Mutating a minibinder against an SDR family oxidoreductase

The surface that the binder covers on this SDR family oxidoreductase, from the Terrabacteria group, is an exposed β-strand edge flanked by helices bearing mostly nonpolar side chains. The 92-residue binder lays its fifth strand along that edge and rests a helix on either side. All structures and outcomes here are computed rather than measured, and real binding may differ.

Target sequence, possibly one domain of the protein: MRRQWACELGPHGVRVVTLRTGGIPESMPDVTETAPFRQQMTDATLLGRPATLADVGRVAAFVVSDHARTLTSTQVNISCGALVD

Starting binder sequence: PEVYVDKDGIIIIKGEVPLEEMVSAGVNFLAHNTPPGEVGLLFAVDKGDIVPRPYLSRNDKALFRAAKRVAKKLKKEDPELRFVVLILDFSN

A model of the two together, with the target as the first chain:
Amino acid sequence: MRRQWACELGPHGVRVVTLRTGGIPESMPDVTETAPFRQQMTDATLLGRPATLADVGRVAAFVVSDHARTLTSTQVNISCGALVD
Amino acid sequence: PEVYVDKDGIIIIKGEVPLEEMVSAGVNFLAHNTPPGEVGLLFAVDKGDIVPRPYLSRNDKALFRAAKRVAKKLKKEDPELRFVVLILDFSN
Repeated sequence: MRRQWACELGPHGVRVVTLRTGGIPESMPDVTETAPFRQQMTDATLLGRPATLADVGRVAAFVVSDHARTLTSTQVNISCGALVD
Repeated sequence: PEVYVDKDGIIIIKGEVPLEEMVSAGVNFLAHNTPPGEVGLLFAVDKGDIVPRPYLSRNDKALFRAAKRVAKKLKKEDPELRFVVLILDFSN
């Protein structure tokens, strides 16, 4: 689907990029009821910490910039290793 | 940055702030507003404007149609515009 979108917008090189963040405990309510899920998200990572919203924002800003102009029609896994790709 | 919804239901983030700050505002909005099992869409345009949009379905055809519709609208306003469709998938 992403390739079809990029092709139809054609000659001007509209880029389509997916960021796979994995679980982000920061976006959950910080209460006792969510604590097991928030910990499970952290435990799934290979880096010992999940991405924060600030982390996602920094990668997103890079991906949309001209510095990343070769990135299109792809998924970028920024889950700190929680997701297998 | 200022967040509002235009006449077509498109969420617009505006402001004279660094691109990273505008993108982060869009990411924060989508992280808190994208329903489970769905992805968020953020349209980053050459002039620093972004168009975040919560998307209600992982259906590839619906996602493609929504992205195509927004892209056509943006290019109609500025045919020289270059932009990136950023898909935020918060699933784990």

Each variant is made from the running best, initially the starting binder, and its mutations are carried forward only if it improves on that design.

D89W changes binder Asp89, in the fifth strand, whose backbone hydrogen-bonds to target Leu19 and Thr21. The variant is predicted to perform worse than the running best. Trp89 keeps those bonds and adds packing on target Arg20, while binder Ala44 loses target Val64. The bulky ring may shift the fit at a position that works through its backbone.

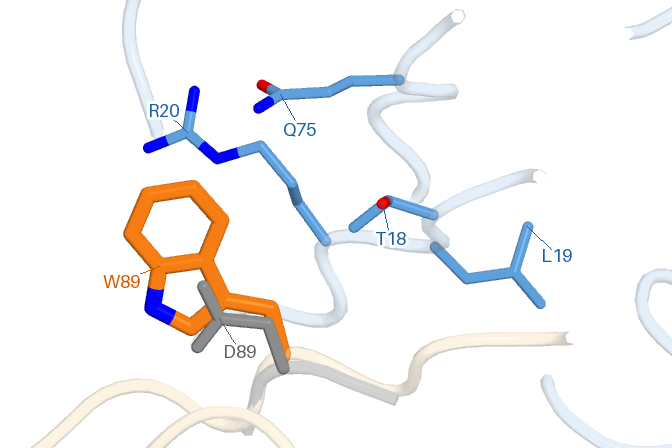
D89W beside target Thr18, Leu19, Arg20 and Gln75, with the old side chain gray, the new one orange and target residues blue. These views use one predicted model apiece and draw its polar contacts as dashes; only those that persist from model to model count as bonds in the text.

A44F/F83M alters binder Ala44, which faces target Val64 from the third strand, and Phe83, which lies against target Val14 and pairs with the Arg15 backbone. Predicted affinity stays about level. Both replacements keep these partners, and Met83 adds a backbone bond to target Gly13. The pair is tolerated, though opposing effects could be cancelling.

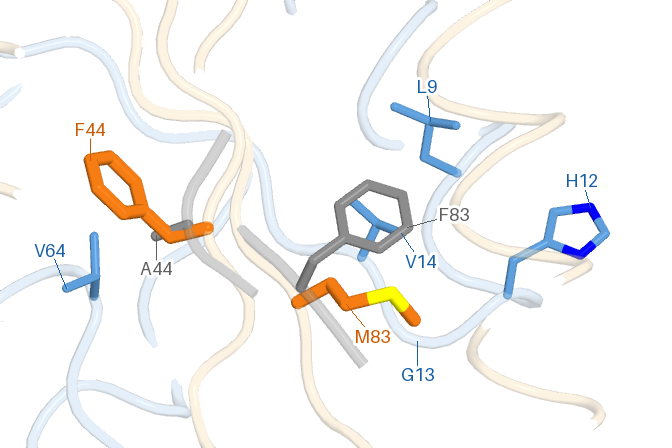
A44F/F83M with target Leu9, His12, Gly13, Val14 and Val64.

A44V changes the same alanine opposite target Val64, this time alone. The binder is expected to be better able to bind, and this becomes the running best. Val44 touches the same target residue. Valine suits a β-strand and offers more nonpolar surface than alanine, so it probably makes a snugger fit.

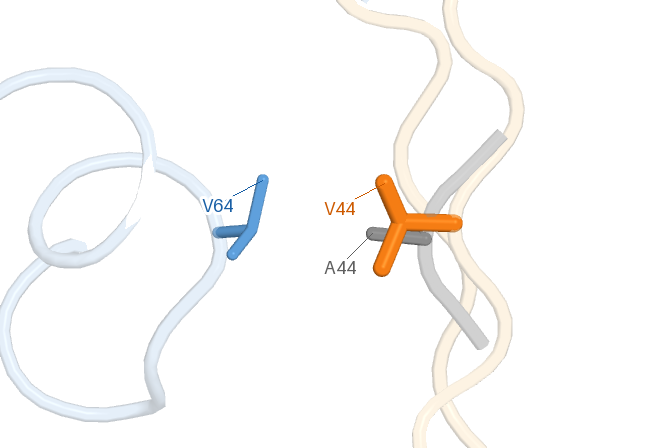
A44V opposite target Val64.

L41W/L86I replaces binder Leu41, which touches target Trp5, and Leu86, which sits against target Val17, Leu19 and Ala60. In the modelled complex, the change is roughly affinity-neutral. Trp41 stays on Trp5, while Ile86 keeps Leu19 and trades the others for target Val63 and Val64. One set of nonpolar contacts seems about as good as the other.

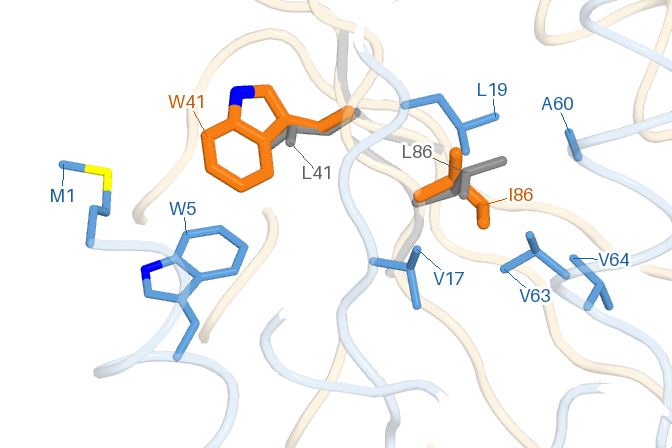
L41W/L86I with target Met1, Trp5, Val17, Leu19, Ala60, Val63 and Val64.

E20D/P54L shortens binder Glu20, which rests on target Ala61 from the first helix, and replaces Pro54, a fourth-strand residue with no lasting target contact. The pair helps predicted binding greatly and is carried forward. Asp20 only grazes Ala61 and Leu54 makes no steady contact, but binder Leu19 now reaches target Ser65 and binder Val23 gains target Gly57. The helix may settle better, or removing proline may regularize the strand; neither mutation can be credited alone.

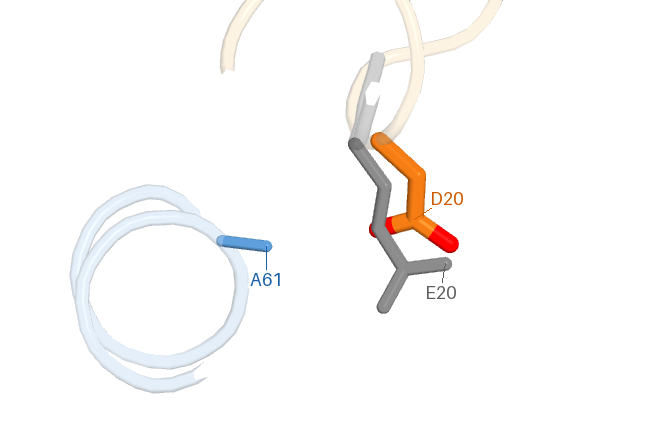
E20D beside target Ala61.

D46K reverses the charge of binder Asp46, a third-strand residue with no stable hold on the target. The computed change in binding is essentially none. Lys46 also finds no steady partner, which probably explains why the charge matters little.

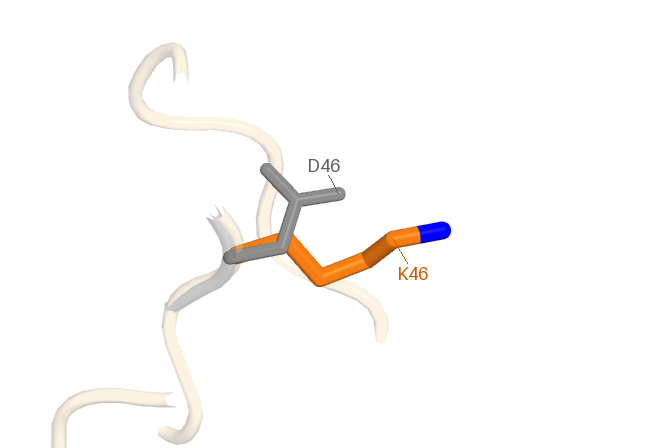
D46K, with no target residue close enough to be drawn.

A67L enlarges binder Ala67, which meets target Leu9 from the second helix. Against the target, it is predicted to perform far worse than the running best. Leu67 loses that contact, and binder Leu19 and Val23 lose contacts on the other flank. Leucine likely does not fit the space and displaces the binder.

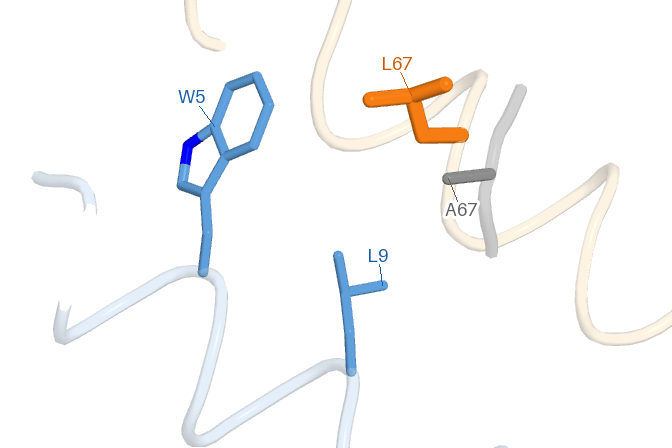
A67L near target Trp5 and Leu9.

F43V/F90M removes the rings of binder Phe43, next to target Val64, and Phe90, a loop residue lying on target Thr21 and Ile24. Predicted affinity is about flat. Val43 and Met90 retain those partners, suggesting that nonaromatic hydrophobic side chains can serve here.

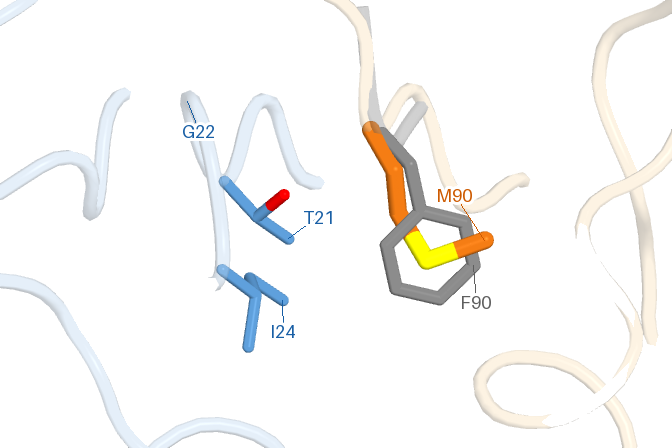
F90M with target Thr21, Gly22 and Ile24.

F64D/K68S alters the second helix, where binder Phe64 covers target Trp5, Glu8 and Leu9, and Lys68 touches target Leu9 and His12. It is expected to leave the binder much less able to bind. Asp64 touches target Met1 and hydrogen-bonds to Trp5, while Ser68 has no steady contact. Both positions lose Leu9, and short polar groups probably cannot replace the lost nonpolar cover, though their separate shares are unknown.

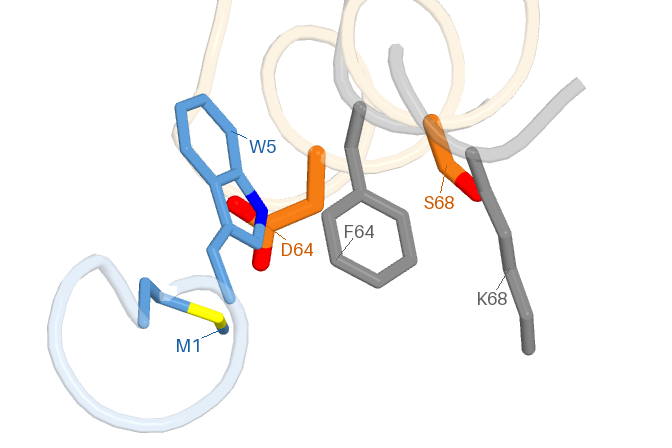
F64D/K68S with target Met1 and Trp5, the old binder laid onto the new pose.

V23I/S24E changes first-helix neighbors: binder Val23, which sits on target Gly57, Ala60 and Ala61, and Ser24, which has no regular contact. The model treats this as an affinity-enhancing change, and it becomes the running best. Ile23 trades Gly57 for target Val64, Glu24 brushes Gly57, and binder Asn28 and His32 gain target Leu53 and Ser27, respectively. Together the mutations seem to seat the helix better along its length.

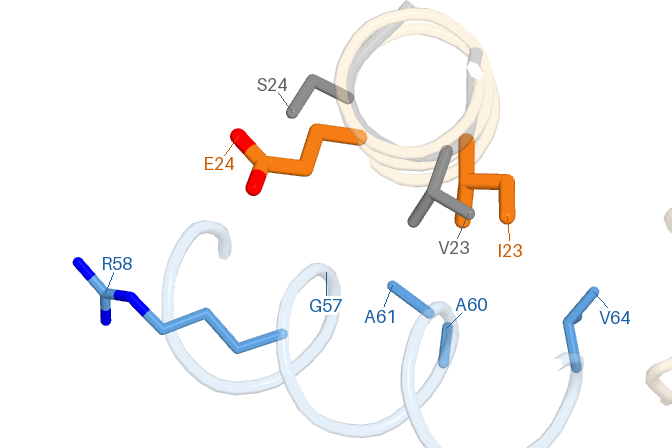
V23I/S24E with target Gly57, Arg58, Ala60, Ala61 and Val64.

E24A trims the new binder Glu24, which only skims target Gly57. This hurts predicted binding badly. Ala24 touches target Leu53, while binder Ile23, Val27 and Ala31 lose target Val64, Val56 and Leu53, respectively. A long polar side chain here may help hold the helix in place despite making little contact itself.

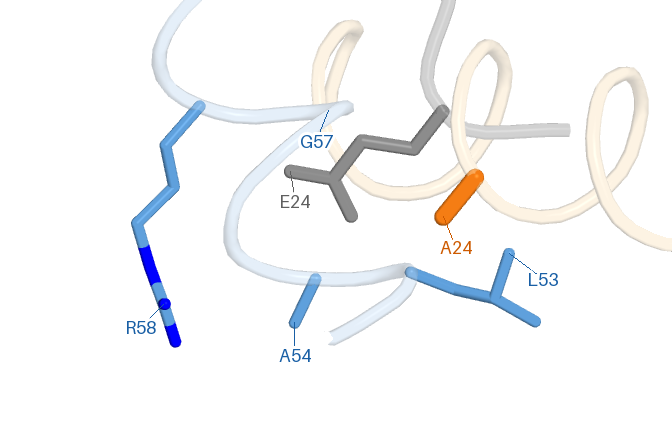
E24A with target Leu53, Ala54, Gly57 and Arg58.

L63Y/F83I changes binder Leu63, in faint contact with target Trp5 from the second helix, and Phe83, now against target Gly13 and Val14. Computed binding shows a large decrease. Tyr63 makes no steady contact, Ile83 loses Gly13 but keeps its backbone pairing, and binder Asp60 leaves target Met1 and Trp5. Either a disturbed helix or poorer packing by branched isoleucine could be responsible.

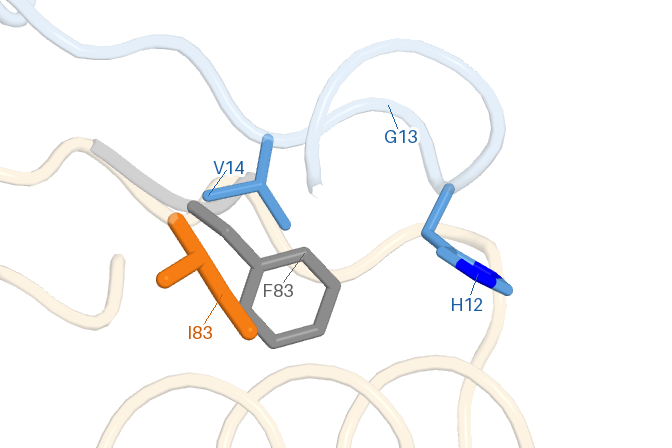
F83I with target His12, Gly13 and Val14.

A31V enlarges binder Ala31, which touches target Leu53 from the first helix. The variant is predicted to perform much worse than the running best. Val31 meets target Ser27 instead, and binder Ile23 and Val27 lose target Val64 and Val56. The branched side chain probably crowds a close approach and shifts the helix.

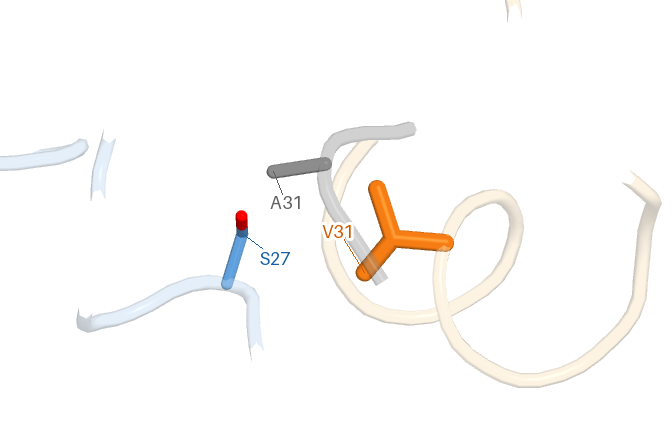
A31V with target Ser27, the old binder laid onto the new pose.

A31S/F83W revisits binder Ala31, on target Leu53, and Phe83, on target Gly13 and Val14. Predicted affinity falls sharply. Ser31 only grazes target Ser27 and Leu53, and Trp83 loses Gly13. A hydroxyl may be a poor partner for leucine, but the larger ring at position 83 could equally be the cause.

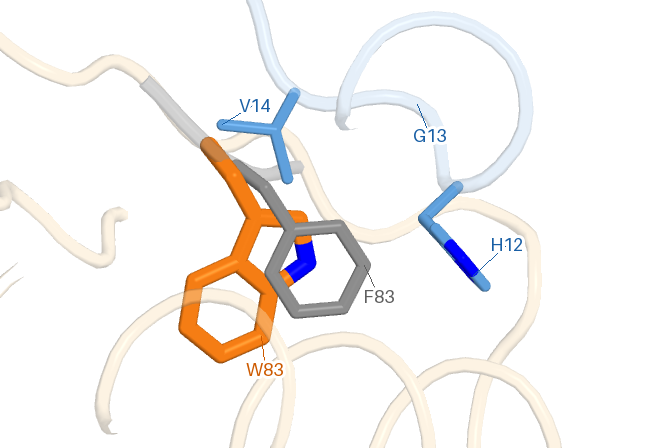
F83W with target His12, Gly13 and Val14.

L63N/V84I replaces binder Leu63, at the fringe of target Trp5, and Val84, which contacts target Val64 from the fifth strand. The binder is expected to be far less able to bind. Asn63 has no steady contact, while Ile84 keeps Val64 and adds target Arg15. The contacts explain little. Both variants that replace Leu63 fare badly, hinting that it supports the binder's own helix, but neither isolates it.

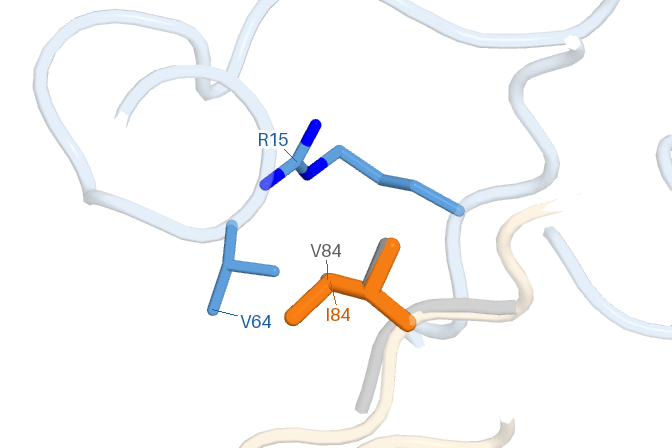
V84I with target Arg15 and Val64.

R82M/F90L changes binder Arg82, salt-bridged to target Asp66, and Phe90, on target Thr21 and Ile24. In the model, this is an affinity-reducing change. Met82 still touches Asp66 but cannot pair with its charge, and Leu90 loses Ile24. Either loss could matter; methionine at position 90, tolerated earlier, keeps both partners.

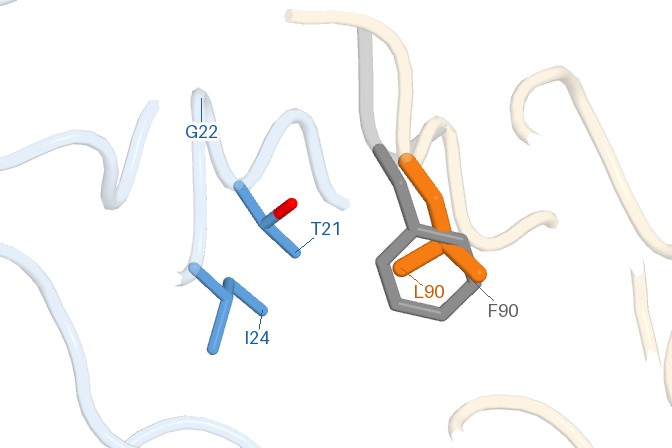
F90L with target Thr21, Gly22 and Ile24.

D20Y puts a ring in place of binder Asp20, which lightly touches target Ala61. It neither clearly helps nor hurts predicted binding. Tyr20 spreads over target Gly57, Arg58 and Ala61, while binder Ile23 loses target Val64. The added surface may simply offset losses elsewhere.

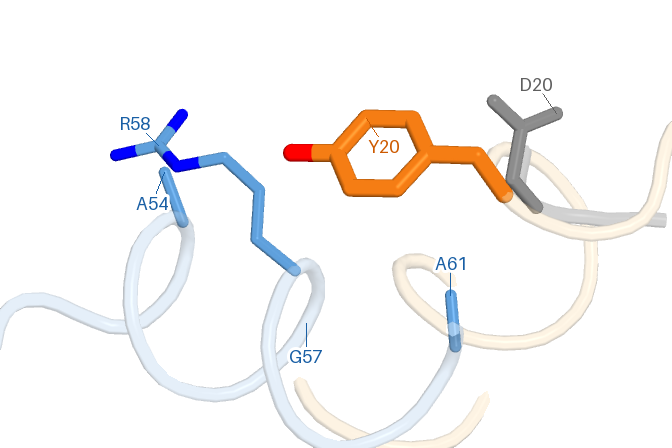
D20Y with target Ala54, Gly57, Arg58 and Ala61.

E24R/V85I changes binder Glu24, just touching target Gly57, and Val85, which contacts target Trp5 and Val16 and pairs with the Arg15 and Val17 backbones. Computed binding shows little change. Arg24 reaches target Ala54, close to the like charge of Arg58, and Ile85 adds target Val14. Length may matter more than charge at position 24, unless Ile85 masks a penalty.

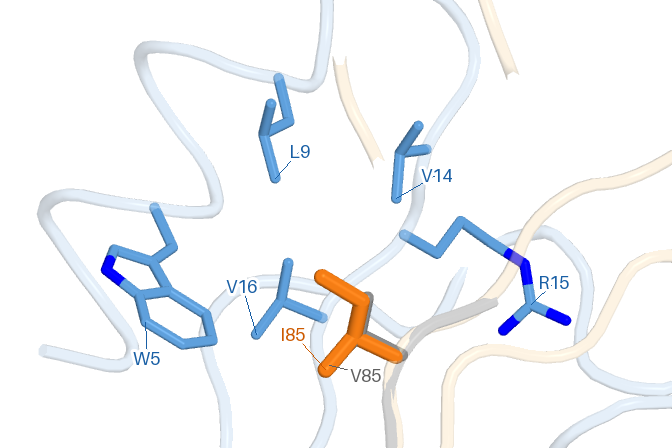
V85I with target Trp5, Leu9, Val14, Arg15 and Val16.

The best design overall carries E20D/V23I/S24E/A44V/P54L. It is predicted to bind far better than the starting binder, with a confidently modelled interface.

Final binder sequence: PEVYVDKDGIIIIKGEVPLDEMIEAGVNFLAHNTPPGEVGLLFVVDKGDIVPRLYLSRNDKALFRAAKRVAKKLKKEDPELRFVVLILDFSN

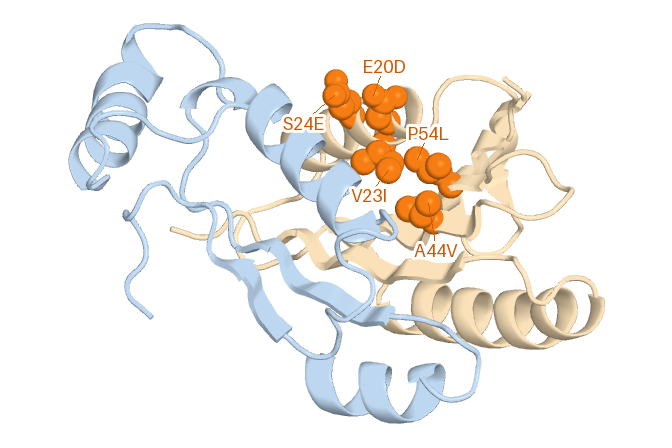
The final complex, with the target pale blue, the binder pale orange and side chains that differ from the start as orange spheres.

For this target, the predictions favor a binder strand whose backbone, at positions 83, 85, 87 and 89, pairs with target Arg15, Val17, Leu19 and Thr21. Around it they favor moderate nonpolar side chains: binder Ile23, Val44, Val84 and Leu86 against the helix bearing target Val64, and phenylalanine or methionine at 90 to reach target Ile24. On the other flank, they favor keeping binder Phe64 and Lys68 over the Trp5 and Leu9 patch. A long polar residue suits binder position 24, and Asp20 and Leu54 are supported as a pair. More tentatively, they favor retaining binder Leu63, phenylalanine or methionine at 83, and the Arg82 salt bridge to target Asp66.

The predictions disfavor enlarging binder Ala31 or Ala67, trimming position 24 to alanine, placing tryptophan at 89, and putting short polar residues at 64 and 68 together. Extra bulk appears useful only where it leaves both helices well seated.